# Mutating a nanobody against a DUF4936 protein

The target is a DUF4936 domain-containing protein from Pseudomonadota: MTVRIDYFVYYRIEAGREAELLAALATMQASLHAATGIAGRVRRRLDDPSTWMESYEGVSDQYEFEIELGSHAFRHGLYELLAEGSRRHMERFRAPG

The starting nanobody and first template, numbered sequentially, is: QLQLVESGGGLVQAGGSMRLSCAASGTDPNVMMGWHRQAPGKQRELVAKIWGSLTYVDDSVKGRFTISRDNTKNTVYLQMNSLKVEDTAVYYCAARDLNFGNRKYWGQGTQVTVSS

Predicted structure:
């Protein structure tokens, strides 16, 4: 029995730091993929372009993935890029079926 | 207001060890703290950082430097072993209060000089 979990992580970034964020996400998601086998994606919120979202789909080892996600986000400087008052919010969804 | 007080710098011979301390006052101990250094003519660079149980040490000093935290004293330490002349720099303690908008604080800096 394999339970698959999809992760969506979102937060706000100050205007003008978009290129810095994209560079950090590229290195972080490559490193995370090498460690976990899970590819990440990036999206911007349509109605609020200051809000960005990472997604990681099809995770089977929840405990290990959440540790790696947090560790890699810390190591690659993603917390330093947050807008004032913002936090990295995480939502977890089970795959249908 | 967060205040950072650094101590422990000085002169040391190559191959030696030194520990830097950074005491934080006036804030919640759950902040990201770390060390940067700046050698003459070079840009300030991250050396190590700590947040809760997470630590990071730059590859250039990995295996020689260790960062740790004493939450009872709200103090962060940088243990520097097997020091090289290339480690000579001003070392700065830094902190970020992620609960109050990514606000960054710097210490005054402490000189570390490694002689051959």

All structures and binding outcomes described here are computed, not measured.

1. L54W/L98I/N102Y ranks far lower than the template. In the template, Leu54 rests against target Ser71 and Phe74, Leu98 meets target Tyr79, and Asn102 hydrogen-bonds to the backbone of target Glu80. The mutant cannot be placed reliably, perhaps because the aromatic replacements crowd the interface.

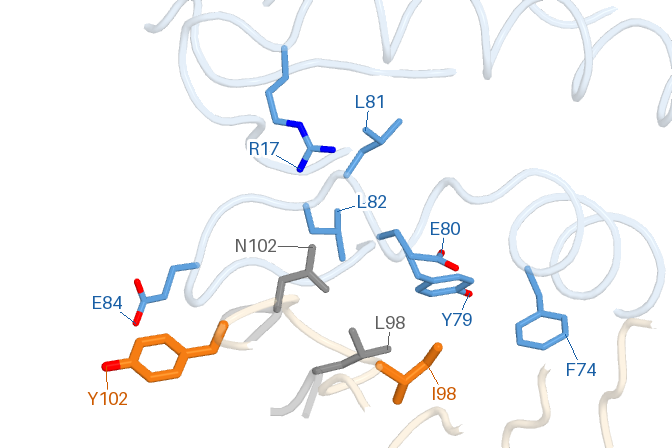
N102Y and L98I are overlaid on the template's pose near target Tyr79 and Glu80, with old side chains gray, new ones orange and target residues blue. In every panel, a dashed line is a polar contact in that particular model; the text counts only contacts that most of the models share.

2. K49Y/R96K/G101K is predicted to weaken binding greatly. Binder Lys49 lies against target Phe74, hydrogen-bonds to its backbone and forms a salt bridge with target Glu80, which binder Arg96 also touches. The mutant's position is uncertain, but tyrosine cannot supply that positive charge, a plausible part of the loss.

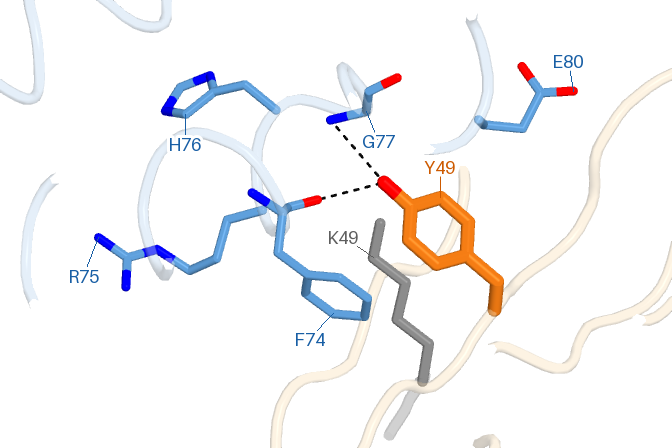
K49Y is shown with target Phe74, Arg75 and Glu80.

3. R103K/K104R leaves predicted binding about the same, and the template stays. Neither original residue holds a steady contact, while the new Lys103 and Arg104 only graze target Glu84 and Glu80, respectively. Both swaps preserve charge.

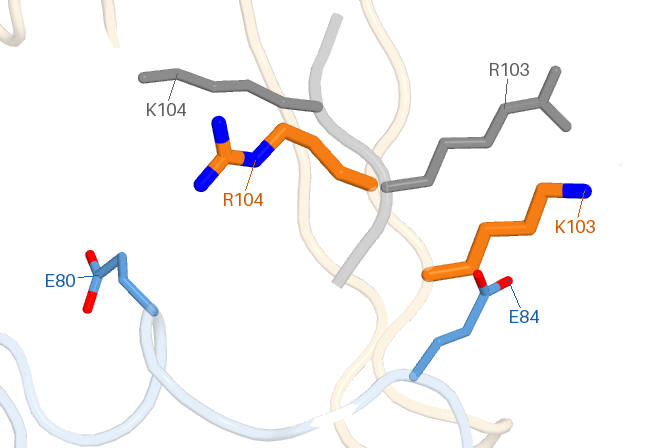
K104R and R103K appear with target Glu80 and Glu84.

4. With Y56G/R96N/N102L, predicted binding is much weaker. Glycine removes the ring that lies against target Phe74 and Arg75, asparagine shortens the side chain touching target Glu80, and leucine has no polar group to bond to that glutamate's backbone. No dependable binding geometry emerges to separate these effects.

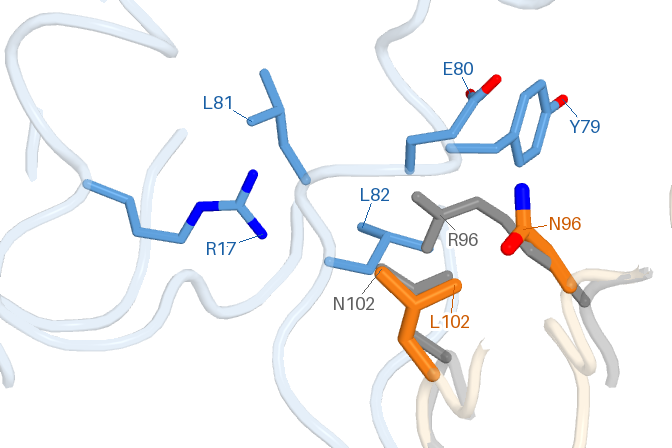
N102L and R96N are overlaid on the template's pose near target Tyr79, Glu80 and Leu82.

5. Y56S/R96N/F100G ranks about level with the template and is not kept. Ser56 still touches target Phe74 but not Arg75, Asn96 lets go of target Glu80, and Gly100 loses a faint contact with target Glu84. The three original side chains therefore seem dispensable in this combination.

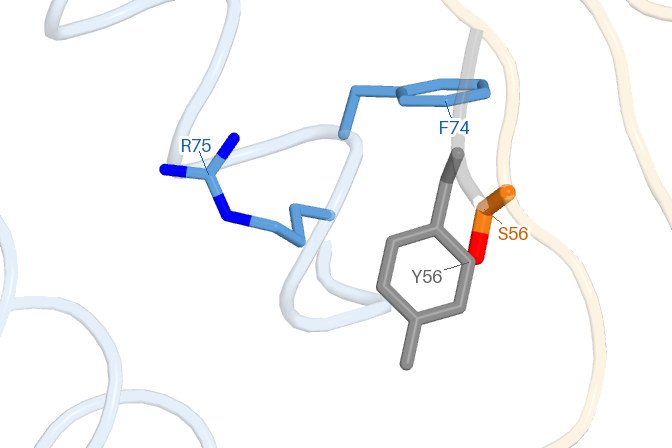
Y56S is shown beside target Phe74 and Arg75.

6. W51V/Y56T is predicted to impair binding severely. Binder Trp51 spans target Phe74 and Tyr79, and binder Tyr56 also leans on Phe74. The mutant has no well-defined placement, and its small branched side chains probably cover too little of this aromatic patch.

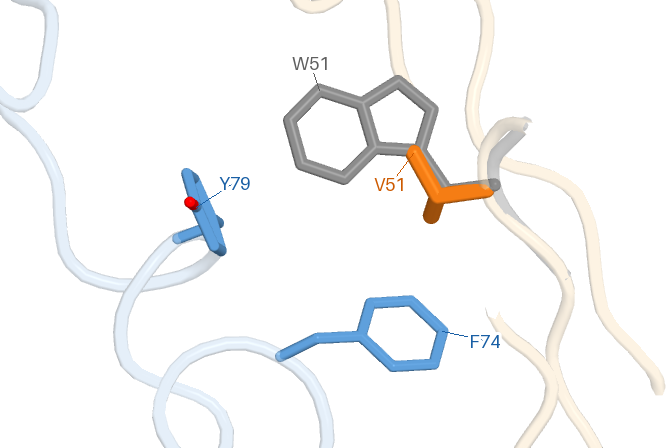
W51V is overlaid on the template's pose beside target Phe74 and Tyr79.

7. W51I/T55Y ranks lower. Ile51 keeps target Phe74 but loses Tyr79, suggesting that tryptophan's breadth matters. Tyr55, like the threonine before it, only brushes target Phe74, and neighboring Tyr56 loses its contact with target Arg75.

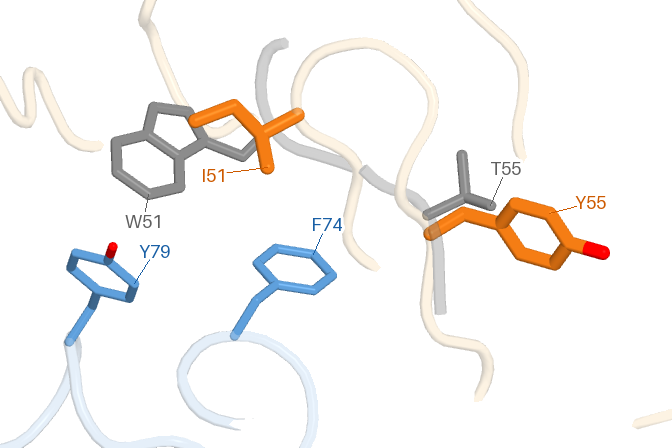
W51I and T55Y appear with target Phe74 and Tyr79.

8. D28L/N30D/R96L is predicted to improve binding and becomes the template. Where Arg96 touches only target Glu80, Leu96 also reaches Tyr79, and binder Asn102 gains a hydrogen bond to the backbone of target Ser86. Binder positions 28 and 30 make no lasting contact before or after. Hydrophobic packing by Leu96 is thus a likely contributor, though it is not tested alone.

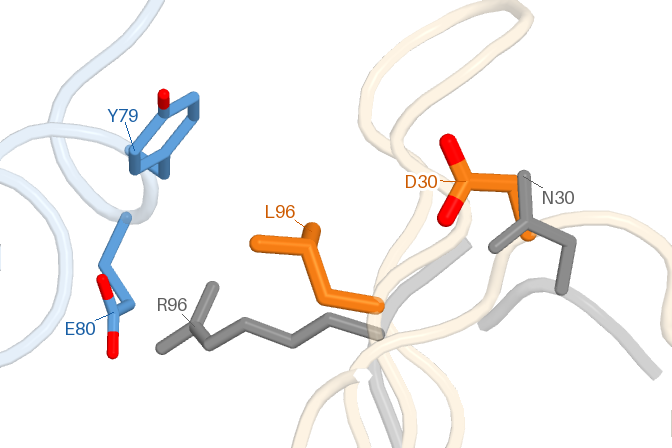
R96L and N30D are shown with target Tyr79 and Glu80.

9. M32A/L96K/G101Y ranks far below the new template. There, Met32 contacts target Phe74 and Tyr79, Leu96 shares Tyr79, and Gly101 bonds backbone to backbone with target Gly85. The mutant cannot be positioned with confidence. Alanine may leave a cavity, lysine brings charge to a nonpolar contact, and tyrosine may distort the binder's CDR3 loop.

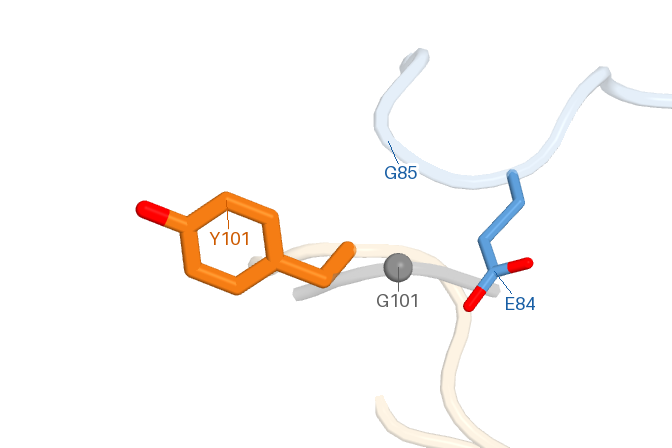
G101Y is shown with target Glu84 and Gly85.

10. Predicted binding is stronger for M32I/N102S, and both mutations carry forward. Ile32 touches target Phe74 and Tyr79, as methionine does. Ser102 preserves asparagine's contact with target Leu82 and its hydrogen bond to the backbone of target Ser86. The partners are unchanged, so the contacts alone do not explain the gain.

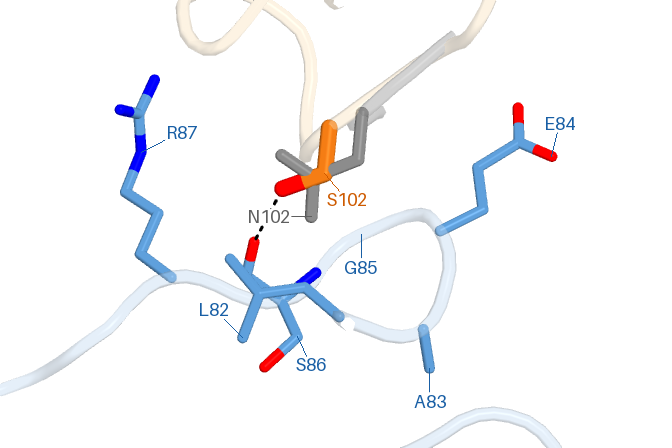
N102S appears beside the target stretch from Leu82 to Arg87.

11. L54Y/L96I/R103K is predicted to weaken binding. Tyr54 retains target Ser71 and Phe74, adds Gly70 and hydrogen-bonds to the Ile67 backbone, while binder Lys104 gains contacts with target Glu80 and Leu82. However, Ile96 loses target Tyr79, and Lys103 touches target Glu84 without the salt bridge that Arg103 makes in this template. These losses may outweigh the additions.

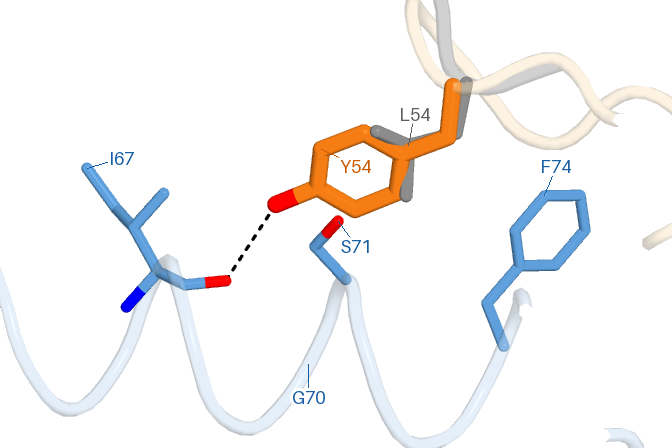
L54Y is shown with target Ile67, Gly70, Ser71 and Phe74.

12. I32V/W51L/N99Y ranks much lower. Val32, one carbon smaller than isoleucine, loses target Tyr79 and only skims Phe74 and Glu80. Leu51 still meets both target rings but offers less surface than tryptophan, and Tyr99 gains just a glancing contact with target Arg87. Looser packing around the rings is a reasonable explanation.

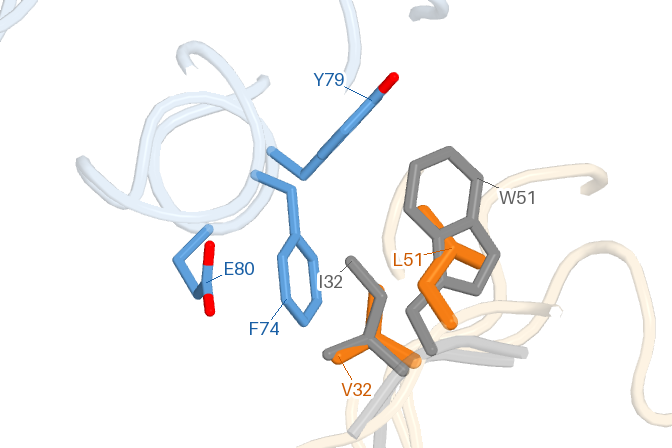
W51L and I32V appear with target Phe74, Tyr79 and Glu80.

13. For W51N/G101Y, predicted binding is far weaker. A small polar side chain replaces the tryptophan covering target Phe74 and Tyr79, and a bulky one replaces the glycine bonded to target Gly85. Either could be costly, and the modelled complex is too uncertain to tell which.

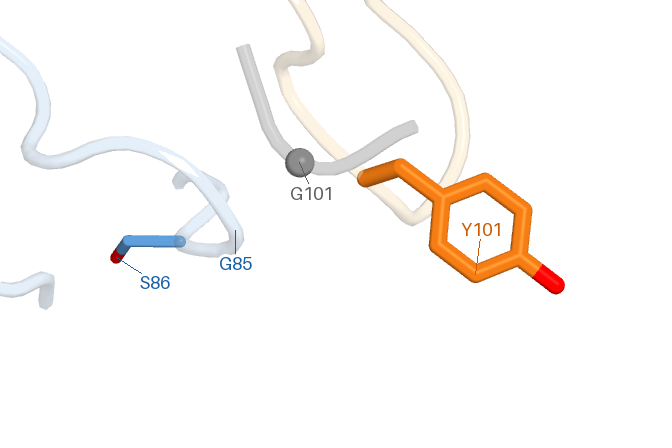
G101Y is shown with target Gly85 and Ser86.

14. Y56I/L98Y/S102T is predicted to impair binding sharply. Ile56 keeps target Phe74 and Arg75, Tyr98 keeps target Tyr79, and Thr102 adds backbone hydrogen bonds with target Gly85 and Ser86 to serine's contacts. Elsewhere, Leu96 loses target Glu80, Gly101 its bond to target Gly85, and Arg103 its salt bridge with target Glu84. This suggests an unfavorable shift of CDR3, and shows why unmutated neighbors need checking too.

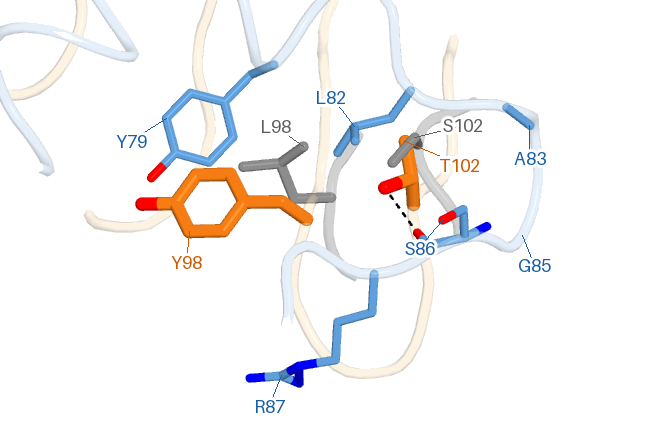
S102T and L98Y appear with target Tyr79, Leu82, Gly85 and Ser86.

15. N99G/K104R ranks higher and becomes the template. Arg104 keeps lysine's hydrogen bond to the backbone of target Glu80 and also bonds to that of Leu82, although it remains near the like-charged target Arg17. Binder position 99 has no stable contact either way, but glycine may help the loop settle. Since K104R brings no gain in mutant 3, any benefit from arginine's branched hydrogen-bonding group probably depends on its surroundings.

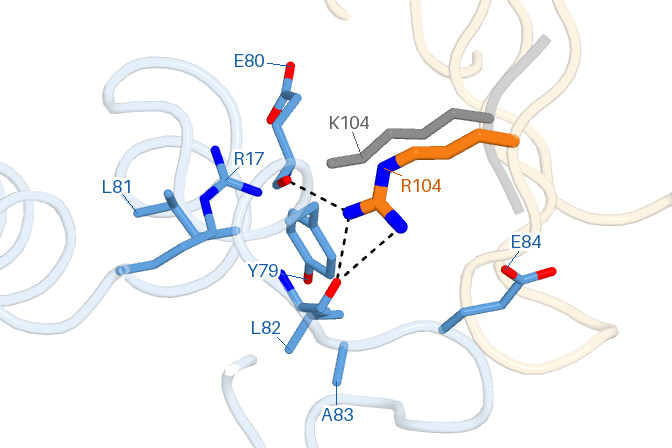
K104R is shown with target Arg17, Glu80 and Leu82.

16. L54K/G101N makes predicted binding much weaker. Lys54 touches target Ser71 and Phe74 as leucine does, but brings a charge to that patch. Gly101 in this template forms backbone bonds with target Gly85 and Ser86, whereas Asn101 rests against Gly85 and bonds only to it. Both changes may contribute.

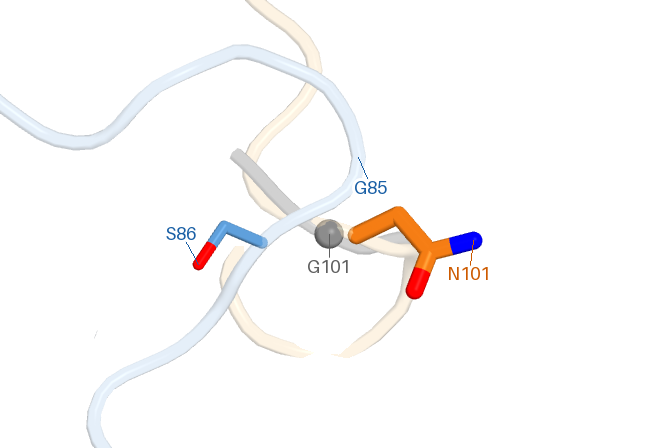
G101N appears with target Gly85 and Ser86.

The best design is mutant 15, which carries D28L/N30D/M32I/R96L/N99G/N102S/K104R, ranks far higher than the starting nanobody and has a confidently predicted interface: QLQLVESGGGLVQAGGSMRLSCAASGTLPDVIMGWHRQAPGKQRELVAKIWGSLTYVDDSVKGRFTISRDNTKNTVYLQMNSLKVEDTAVYYCAALDLGFGSRRYWGQGTQVTVSS

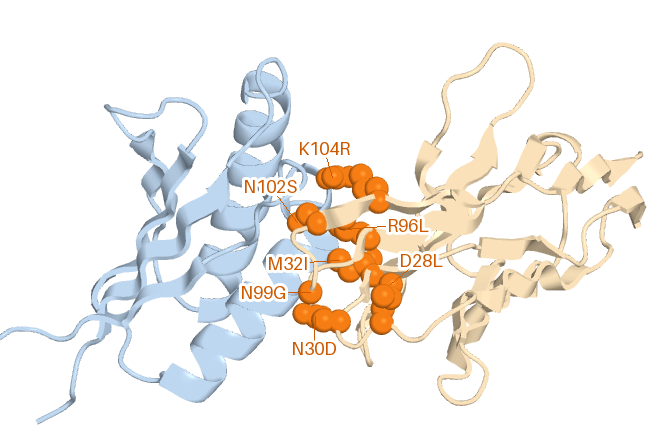
The final complex shows the target in pale blue and the binder in pale orange, with side chains that differ from the start as orange spheres.

The predictions favor a close hydrophobic cover over target Phe74 and Tyr79, built from binder Ile32, Trp51, Leu54, Tyr56, Leu96 and Leu98. Position 51 appears to need a broad aromatic ring, since every mutant replacing it ranks lower, whereas position 56 tolerates serine in one combination. At position 96, leucine reaches target Tyr79 where arginine and isoleucine do not.

Around this patch, the predictions favor positive charges at binder Lys49 and Arg103, paired with target Glu80 and Glu84. They also favor hydrogen bonds to the target backbone between Glu80 and Ser86, supplied by flexible Gly101, small polar Ser102 and long Arg104. They argue against shrinking binder positions 32 or 51, putting lysine at 54 or 96, adding any side chain at 101, or placing bulky residues at 102. Because every mutant combines mutations, these preferences for individual positions remain inferences.